# Reshaping a minibinder for a PqqD family protein

The surface this binder covers includes the edge and face of a small β-sheet and a neighboring groove between helices. It belongs to a PqqD family protein from Candidatus Schekmanbacteria, and the sequence used may be just one domain.

Target sequence: MEKTEEKKERFVFKDLGDELLIYDSQSDNAHFLNGTAKLVFELIQKNCSFDEIEEEIRKKFKVSDDKNVASEIKKTCEDLKTKGLL

Starting binder, 94 residues: KKKKKKKEEEEDEEEEENKFSFNIIKIQDPPLIREIIRVVRDFLRKNPDADEEEIKKTARRIARILGKENGLSKEEVKILTKLAIVFFEIFKKQ

Here is the predicted structure of the unmutated complex.
Amino acid sequence: MEKTEEKKERFVFKDLGDELLIYDSQSDNAHFLNGTAKLVFELIQKNCSFDEIEEEIRKKFKVSDDKNVASEIKKTCEDLKTKGLL
Amino acid sequence: KKKKKKKEEEEDEEEEENKFSFNIIKIQDPPLIREIIRVVRDFLRKNPDADEEEIKKTARRIARILGKENGLSKEEVKILTKLAIVFFEIFKKQ
């Protein structure tokens, strides 16, 4: 039985491997997240803490210890929130 | 001094660091997105048997044409290409 014809899928997520595209079918906006922003988005959806997200970023992207990744994660989350994706 | 000659070493080394960024690009242009959708749907109607290679080629062509008309950068055109491919996937499943 498919009664899923209503538009219950406002957001279409396309995993592009190392990037993520998000299309908002209601407003006709699209967002393109590069690899680091994609990982932040995915881990926030899993309710990971900012500290956990930083650990995963540093594992995957080989970032120097002196880079302020925490600040970038916060800015990315604020940007996602402003864009209505969080 | 504590600056120690920063000659270089640490802040210059990095090409790898130059590639490390957190980037979210928003395409907030509903008329452009609707035009992509219209062209994608029209192509699928006229070419119901198009294979994946032809779809990718067409997506790039659509993005280049519409990107040029809208003054988009080369990077933005690459993003539009990926968006067009997503629309092909959505509408090809009928």
């Amino acid at each position: 039985m498919e009664k899923t014809e209503e538009k219950k899928e406002r957001f279409v997520f396309k995993d592009l491997g190392d990037e993520l595209l998000i299309y908002d079918s209601q407003s006709d906006n699209a967002h393109f997240l590069n690899g680091t922003a994609k990982l932040v988005f995915e881990l926030i959806q899993k309710n990971c803490s900012f500290d956990e997200i930083e650990e995963e970023i540093r594992k995957k992207f080989k970032v120097s210890d002196d880079k302020n990744v925490a600040s970038e994660i916060k800015k990315t989350c604020e940007d996602l929130k402003t864009k209505g994706l969080l | 001094k504590k600056k120690k000659k920063k000659k270089e070493e640490e802040e210059d080394e990095e090409e790898e660091e130059n590639k490390f960024s957190f980037n979210i690009i928003k395409i907030q242009d509903p008329p452009l997105i609707r035009e992509i959708i219209r062209v994608v749907r029209d192509f699928l109607r006229k070419n119901p048997d198009a294979d994946e290679e032809e779809i990718k080629k067409t997506a790039r062509r659509i993005a280049r044409i519409l990107g040029k008309e809208n003054g988009l950068s080369k990077e933005e055109v690459k993003i539009l290409t990926k968006l067009a491919i997503v629309f092909f996937e959505i509408f090809k499943k009928q």

At the start, binder residues 20 to 24 lie along the groove, and the strand continuing to residue 27 pairs with the target's sheet edge. Binder helices 2 and 4 cover the sheet's face and an adjoining turn. Every structure and binding effect here is computed, and only experiments could confirm them. Each variant is compared with the parent, the best design so far.

## 1. I27V + I79P + L83M

Binder Ile27 shares a backbone hydrogen bond with target Ala30. In helix 4, Ile79 rests on target Phe32, and Leu83 on target Leu21, Tyr23 and Ala30.

The combination is predicted to be unfavorable for binding. The variant has no reliable pose, so its contacts cannot be read. Proline lacks the backbone NH that a helix uses, making I79P a suspect, though the swaps are not separated.

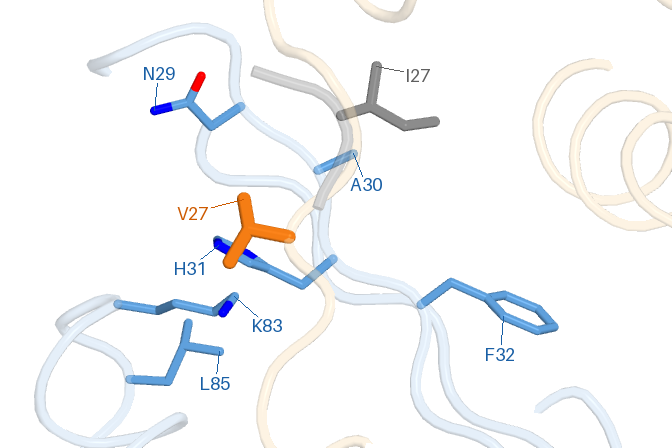
I27V near target Ala30, His31 and Phe32, with the variant laid onto the parent's pose (old side chain gray, new orange, target residues blue). Here and below, any dashes link polar atoms that lie close in one sampled model; the text counts only contacts that most of the models share.

## 2. K82Q + F87Y

In binder helix 4, Lys82 lies against target Leu16 and Phe32 and forms a salt bridge with target Glu19. Phe87 touches target Tyr23.

The predicted call on this pair is reduced binding. Again the placement is too uncertain to interpret. Either losing the charge or adding a hydroxyl to a nonpolar contact could be responsible.

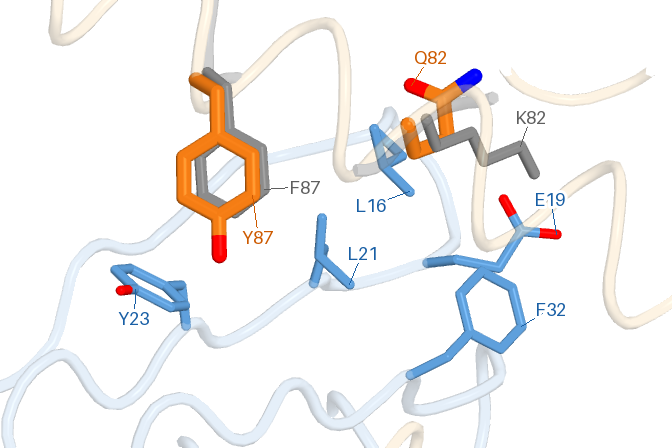
K82Q and F87Y with target Leu16, Glu19, Tyr23 and Phe32.

## 3. K26T + Q28N

On the binder's strand, Lys26 contacts target Asn29, His31 and Lys83. Gln28, in the following loop, touches target Asn29.

Predicted binding with this pair improves greatly, and it becomes the parent. Thr26 hydrogen bonds to target His31 and Lys83, and Asn28 keeps the loop contact, while binder Lys82 loses its salt bridge. Threonine suits strands and removes a positive charge beside a target lysine, which may help, but the swaps share the credit.

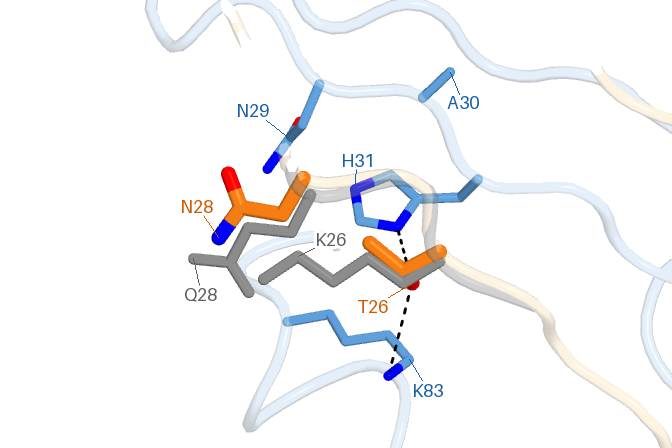
K26T and Q28N beside target Asn29, His31 and Lys83.

## 4. F87L

Binder Phe87 extends from helix 4 to target Tyr23.

On this prediction, F87L would make binding much weaker. Leu87 has no lasting target contact, and the return of binder Lys82's salt bridge does not compensate. The aromatic ring probably supplies reach and flat surface that leucine lacks.

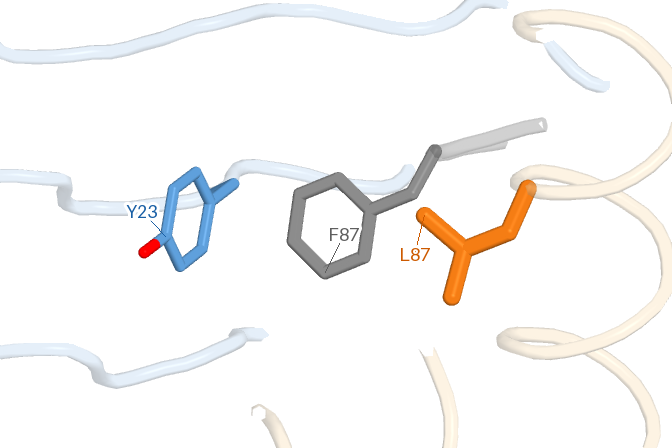
F87L next to target Tyr23.

## 5. P30N

Binder Pro30, at the start of helix 2, sits against target Asp28.

Predicted affinity with P30N falls far below the parent's. Asn30 still touches Asp28, and the other contacts shift only modestly, explaining little. Proline's rigid ring may hold the turn from strand to helix in shape.

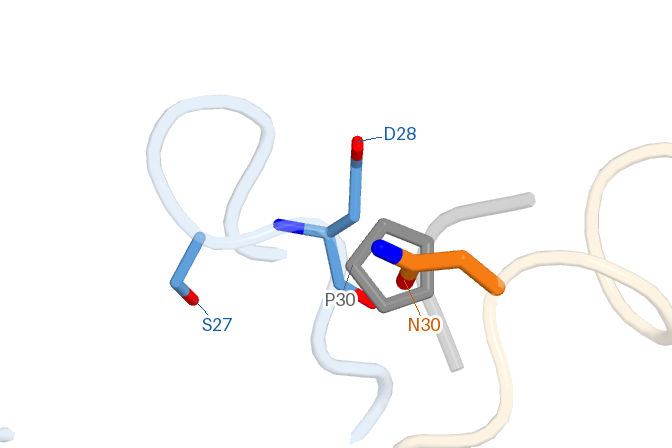
P30N beside target Ser27 and Asp28.

## 6. I27Y + K82P

Binder Ile27 pairs its backbone with target Ala30, while Lys82 in helix 4 covers target Leu16 and Phe32.

This variant's modelled grip is looser than the parent's. Tyr27 retains the backbone bond, and Pro82 touches target Leu16 and Leu21 but leaves Phe32. A proline within the helix is a plausible cause, although the bulky tyrosine may contribute.

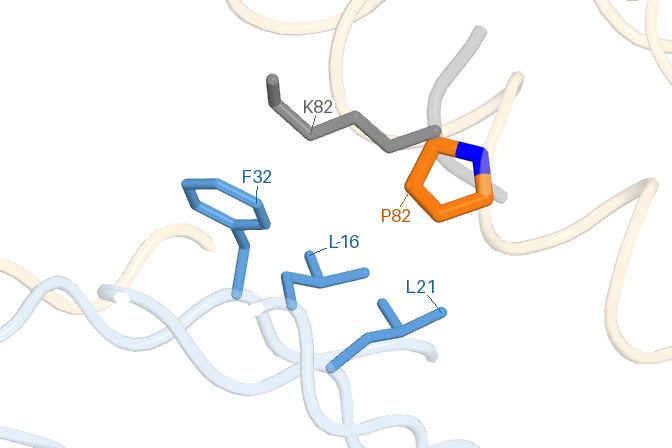
K82P with target Leu16, Leu21 and Phe32.

## 7. I24W + L83F

Ile24, on the binder's strand, fits among target Leu33, Asp79, Leu80 and Lys83. Binder Leu83 meets target Leu21 and Ala30 in this parent.

The pair is predicted to be strongly unfavorable for binding. Trp24 keeps the same neighbors, and Phe83 additionally reaches target Ile22 and His31, while several contacts elsewhere rearrange. One or both rings may be too large for their sites.

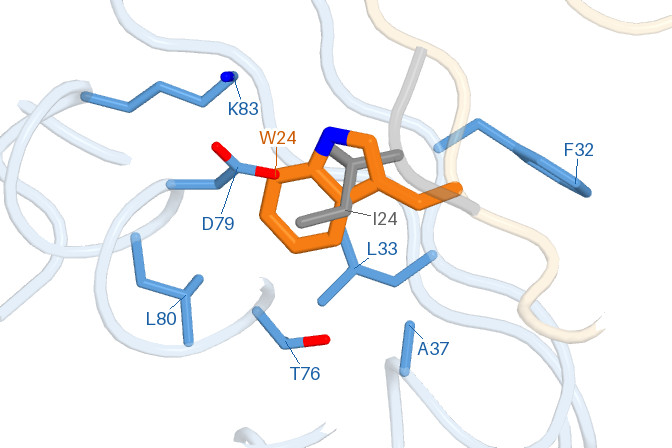
I24W among target Leu33, Asp79, Leu80 and Lys83.

## 8. S21V + I36A

Binder Ser21, in the loop before the strand, hydrogen bonds through backbone to target Asn34 and Thr36. Ile36 in helix 2 has no persistent target contact.

Here the predicted call is enhanced binding, and both swaps carry forward. Val21 preserves the bonds, and Ala36 stays off the target. Binder Ile33 gains contact with target Asp28, and binder Leu83 with target Tyr23, so the benefit may come indirectly from how the binder settles.

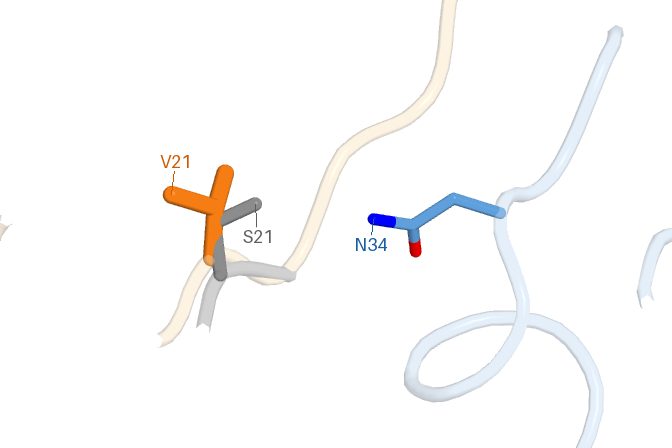
S21V beside target Asn34.

## 9. R34Q + V86A

Binder Arg34 in helix 2 forms a salt bridge with target Asp28. Val86 in helix 4 touches target Lys14.

Computed binding with these swaps worsens sharply. Gln34 offers Asp28 a neutral hydrogen bond, and Ala86 meets Lys14 with less surface. The contacts gained in variant 8 also disappear. Lost charge pairing and thinner packing could both matter.

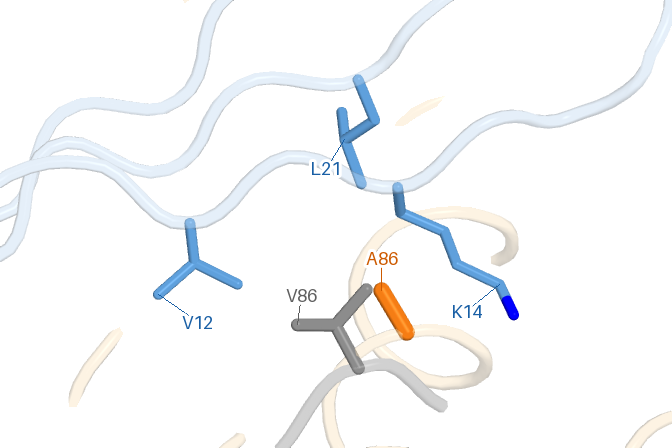
V86A facing target Val12, Lys14 and Leu21.

## 10. E11I + F20L + E76R

Binder Phe20, a loop residue, nestles among target Thr36, Ile57, Phe61, Val63 and Val69. Neither Glu11 in helix 1 nor Glu76 in helix 4 holds a target contact.

On this prediction, the trio would make binding stronger, so it becomes the parent. Leu20 touches only target Lys67 in this model, and Ile11 and Arg76 remain out of contact. The contacts do not explain the gain; a less negative binder may suit this acidic target.

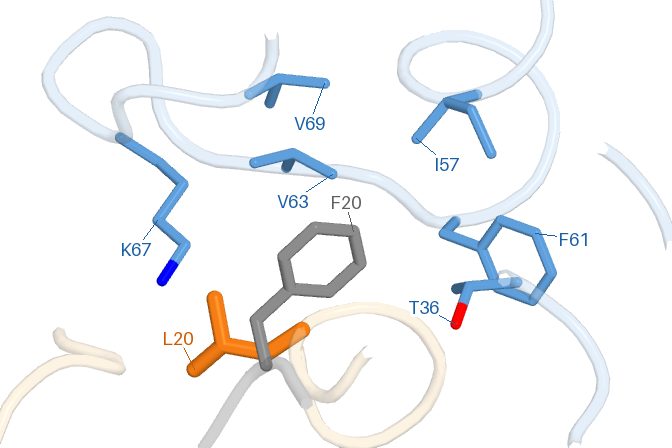
F20L near target Ile57, Phe61, Val63 and Lys67.

## 11. T26Q + D29N

Thr26 on the binder's strand hydrogen bonds to target His31 and Lys83. Binder Asp29, in the next loop, only grazes target Asp28.

Predicted affinity shows no real departure from the parent, which stays. Gln26 touches both partners without the hydrogen bonds, and binder Asn29 remains peripheral. Unless the swaps offset each other, those bonds are dispensable, and variant 3 may owe more to removing lysine or to Q28N.

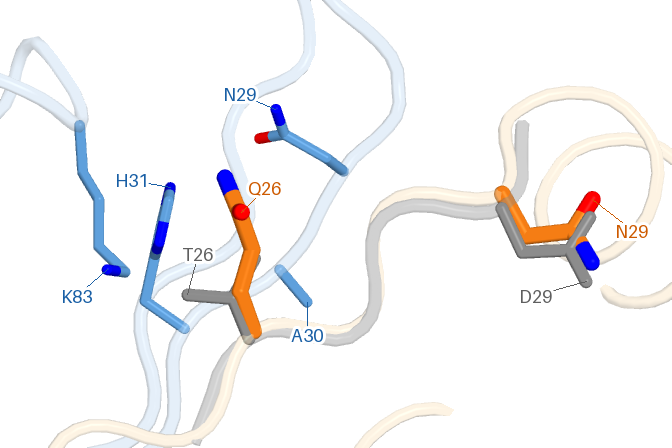
T26Q and D29N near target Asn29, His31 and Lys83.

## 12. I24K + R34L

Binder Ile24 occupies the pocket beside target Leu33 and Leu80, and Arg34 in helix 2 pairs with target Asp28.

The variant's predicted grip is far looser than before. Lys24 forms a salt bridge with target Asp79 but abandons the leucines, while Leu34 touches Asp28 without balancing its charge. Both sites seem chemically mismatched, and their separate costs are unknown.

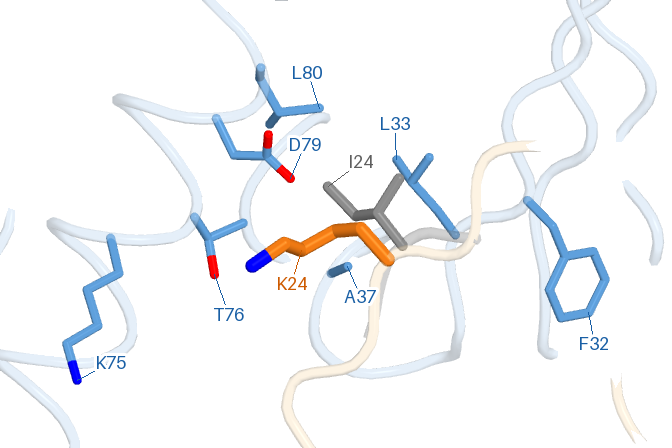
I24K with target Leu33, Asp79 and Leu80.

## 13. V21T + L83V

Binder Val21 makes backbone bonds to target Asn34 and Thr36. Leu83 in helix 4 spans target Leu21, Tyr23 and Ala30.

These swaps are computed to be unfavorable for binding. Thr21 adds a hydrogen bond to Asn34, but the shorter Val83 misses Tyr23. Leucine may be the best fit at 83, though every replacement there comes with other swaps.

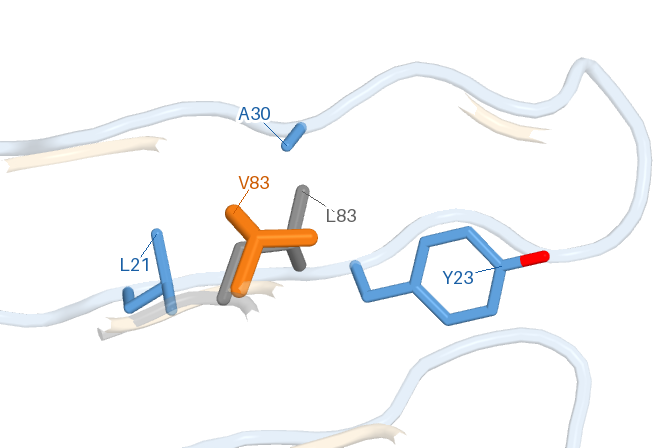
L83V over target Leu21, Tyr23 and Ala30.

## 14. K19E

Binder Lys19, at the end of helix 1, leans on target Phe61.

The predicted call is that K19E does essentially nothing to binding, and the parent stays. Binder Glu19 loses the contact, suggesting that this position at the rim contributes little.

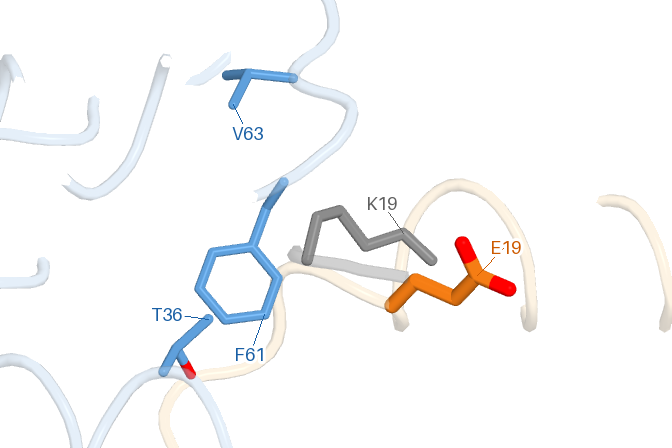
K19E near target Thr36, Phe61 and Val63.

## 15. E16D + K82R

Binder Glu16 in helix 1 has no regular target partner. Lys82 in helix 4 lies across target Leu16 and Phe32.

Modelled binding with this pair worsens. Asp16 stays out of contact. Arg82 forms a salt bridge with target Glu19 and keeps Phe32 but leaves Leu16, while binder Leu83 loses target Tyr23. The charge pair may not repay the disturbed packing, or aspartate may weaken helix 1.

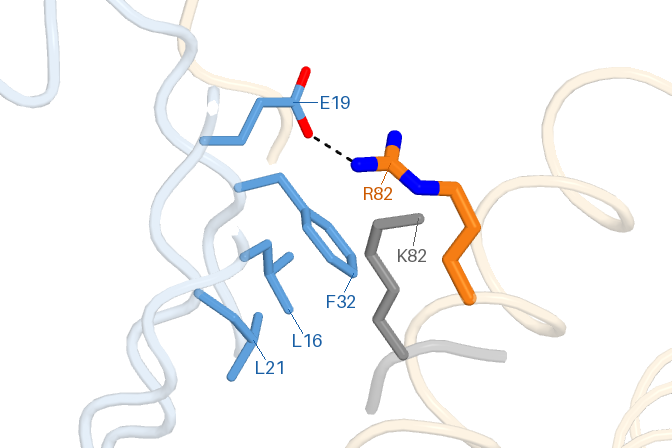
K82R with target Leu16, Glu19 and Phe32.

## 16. K19E + F22E + I79M

Binder Lys19 touches target Phe61, and Ile79 in helix 4 touches target Phe32. Phe22, in the loop, fills the groove at target Thr36, Val40, Ile57 and Glu72.

On this prediction, the combination would make binding weaker. Binder Glu19 loses its contact, and Met79 keeps Phe32. Glu22 merely brushes target Asn34, and binder Val21 and Asn23 lose backbone bonds to that residue. Since K19E alone is neutral, the likeliest cause is a charge replacing the ring in a largely nonpolar groove, though I79M may contribute.

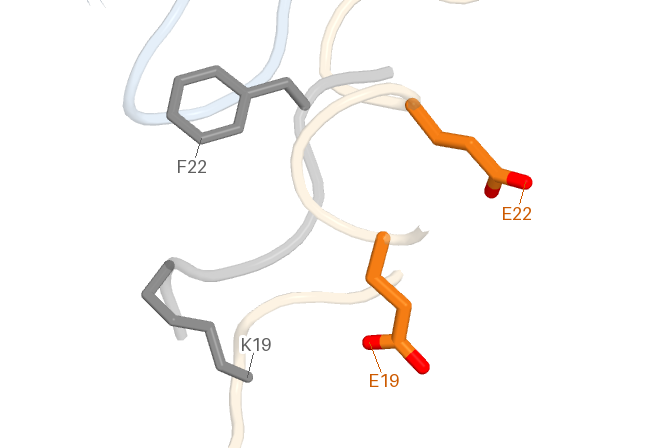
F22E and K19E, with the old binder laid onto the new pose and no target residue near enough to draw.

## 17. V86L

Binder Val86 in helix 4 touches target Lys14.

Predicted affinity with V86L improves on the parent, and the swap is kept. Leu86 reaches target Val12 and Leu21 as well as Lys14. The longer side chain probably fills spare room over the sheet, consistent with the decline of the variant carrying alanine here.

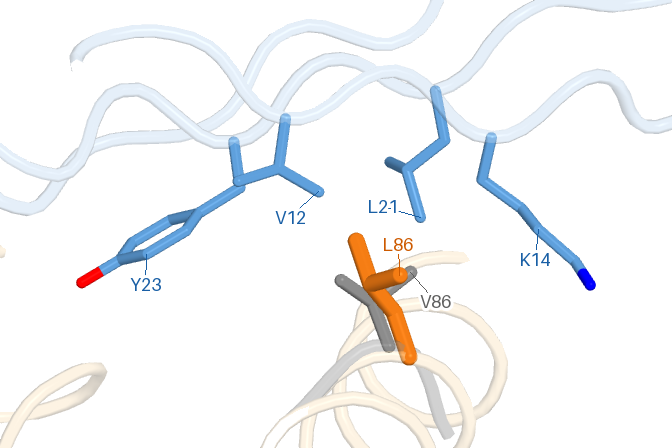
V86L with target Val12, Lys14, Leu21 and Tyr23.

## What this target wants from a binder

The best design is variant 17, carrying E11I + F20L + S21V + K26T + Q28N + I36A + E76R + V86L. It has a confidently modelled interface and is predicted to bind far better than the start.

Final sequence: KKKKKKKEEEIDEEEEENKLVFNIITINDPPLIREAIRVVRDFLRKNPDADEEEIKKTARRIARILGKENGLSKERVKILTKLAILFFEIFKKQ

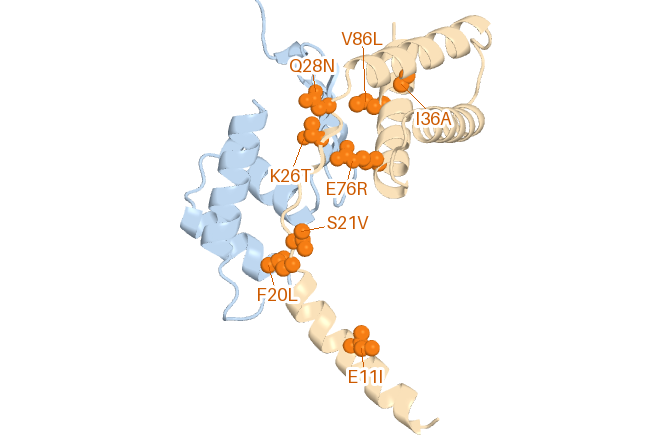
The final complex, target pale blue and binder pale orange, with side chains that differ from the start as orange spheres.

The predictions favor a binder whose backbone pairs with target Asn34, Phe32 and Ala30 through positions 23, 25 and 27. Beside this strand, they favor aromatic Phe22 in the groove, medium-sized nonpolar Ile24 against target Leu33 and Leu80, and a neutral polar residue at 26. Position 19 tolerates a charge reversal.

Over the sheet, the favored binder residues are Ile79 and Lys82 on target Phe32, leucines at 83 and 86 around target Leu21, and Phe87 on target Tyr23. Target Asp28 is best met by rigid Pro30 and positive Arg34. The preferences at 30, 86 and 87 rest on single swaps, while the others come from combinations and are less certain.

The predictions disfavor prolines within helix 4, charges at 22 or 24, bulky rings at 24 or 83, and smaller side chains over the sheet. Extra salt bridges or hydrogen bonds do not rescue the variants that give up nonpolar packing.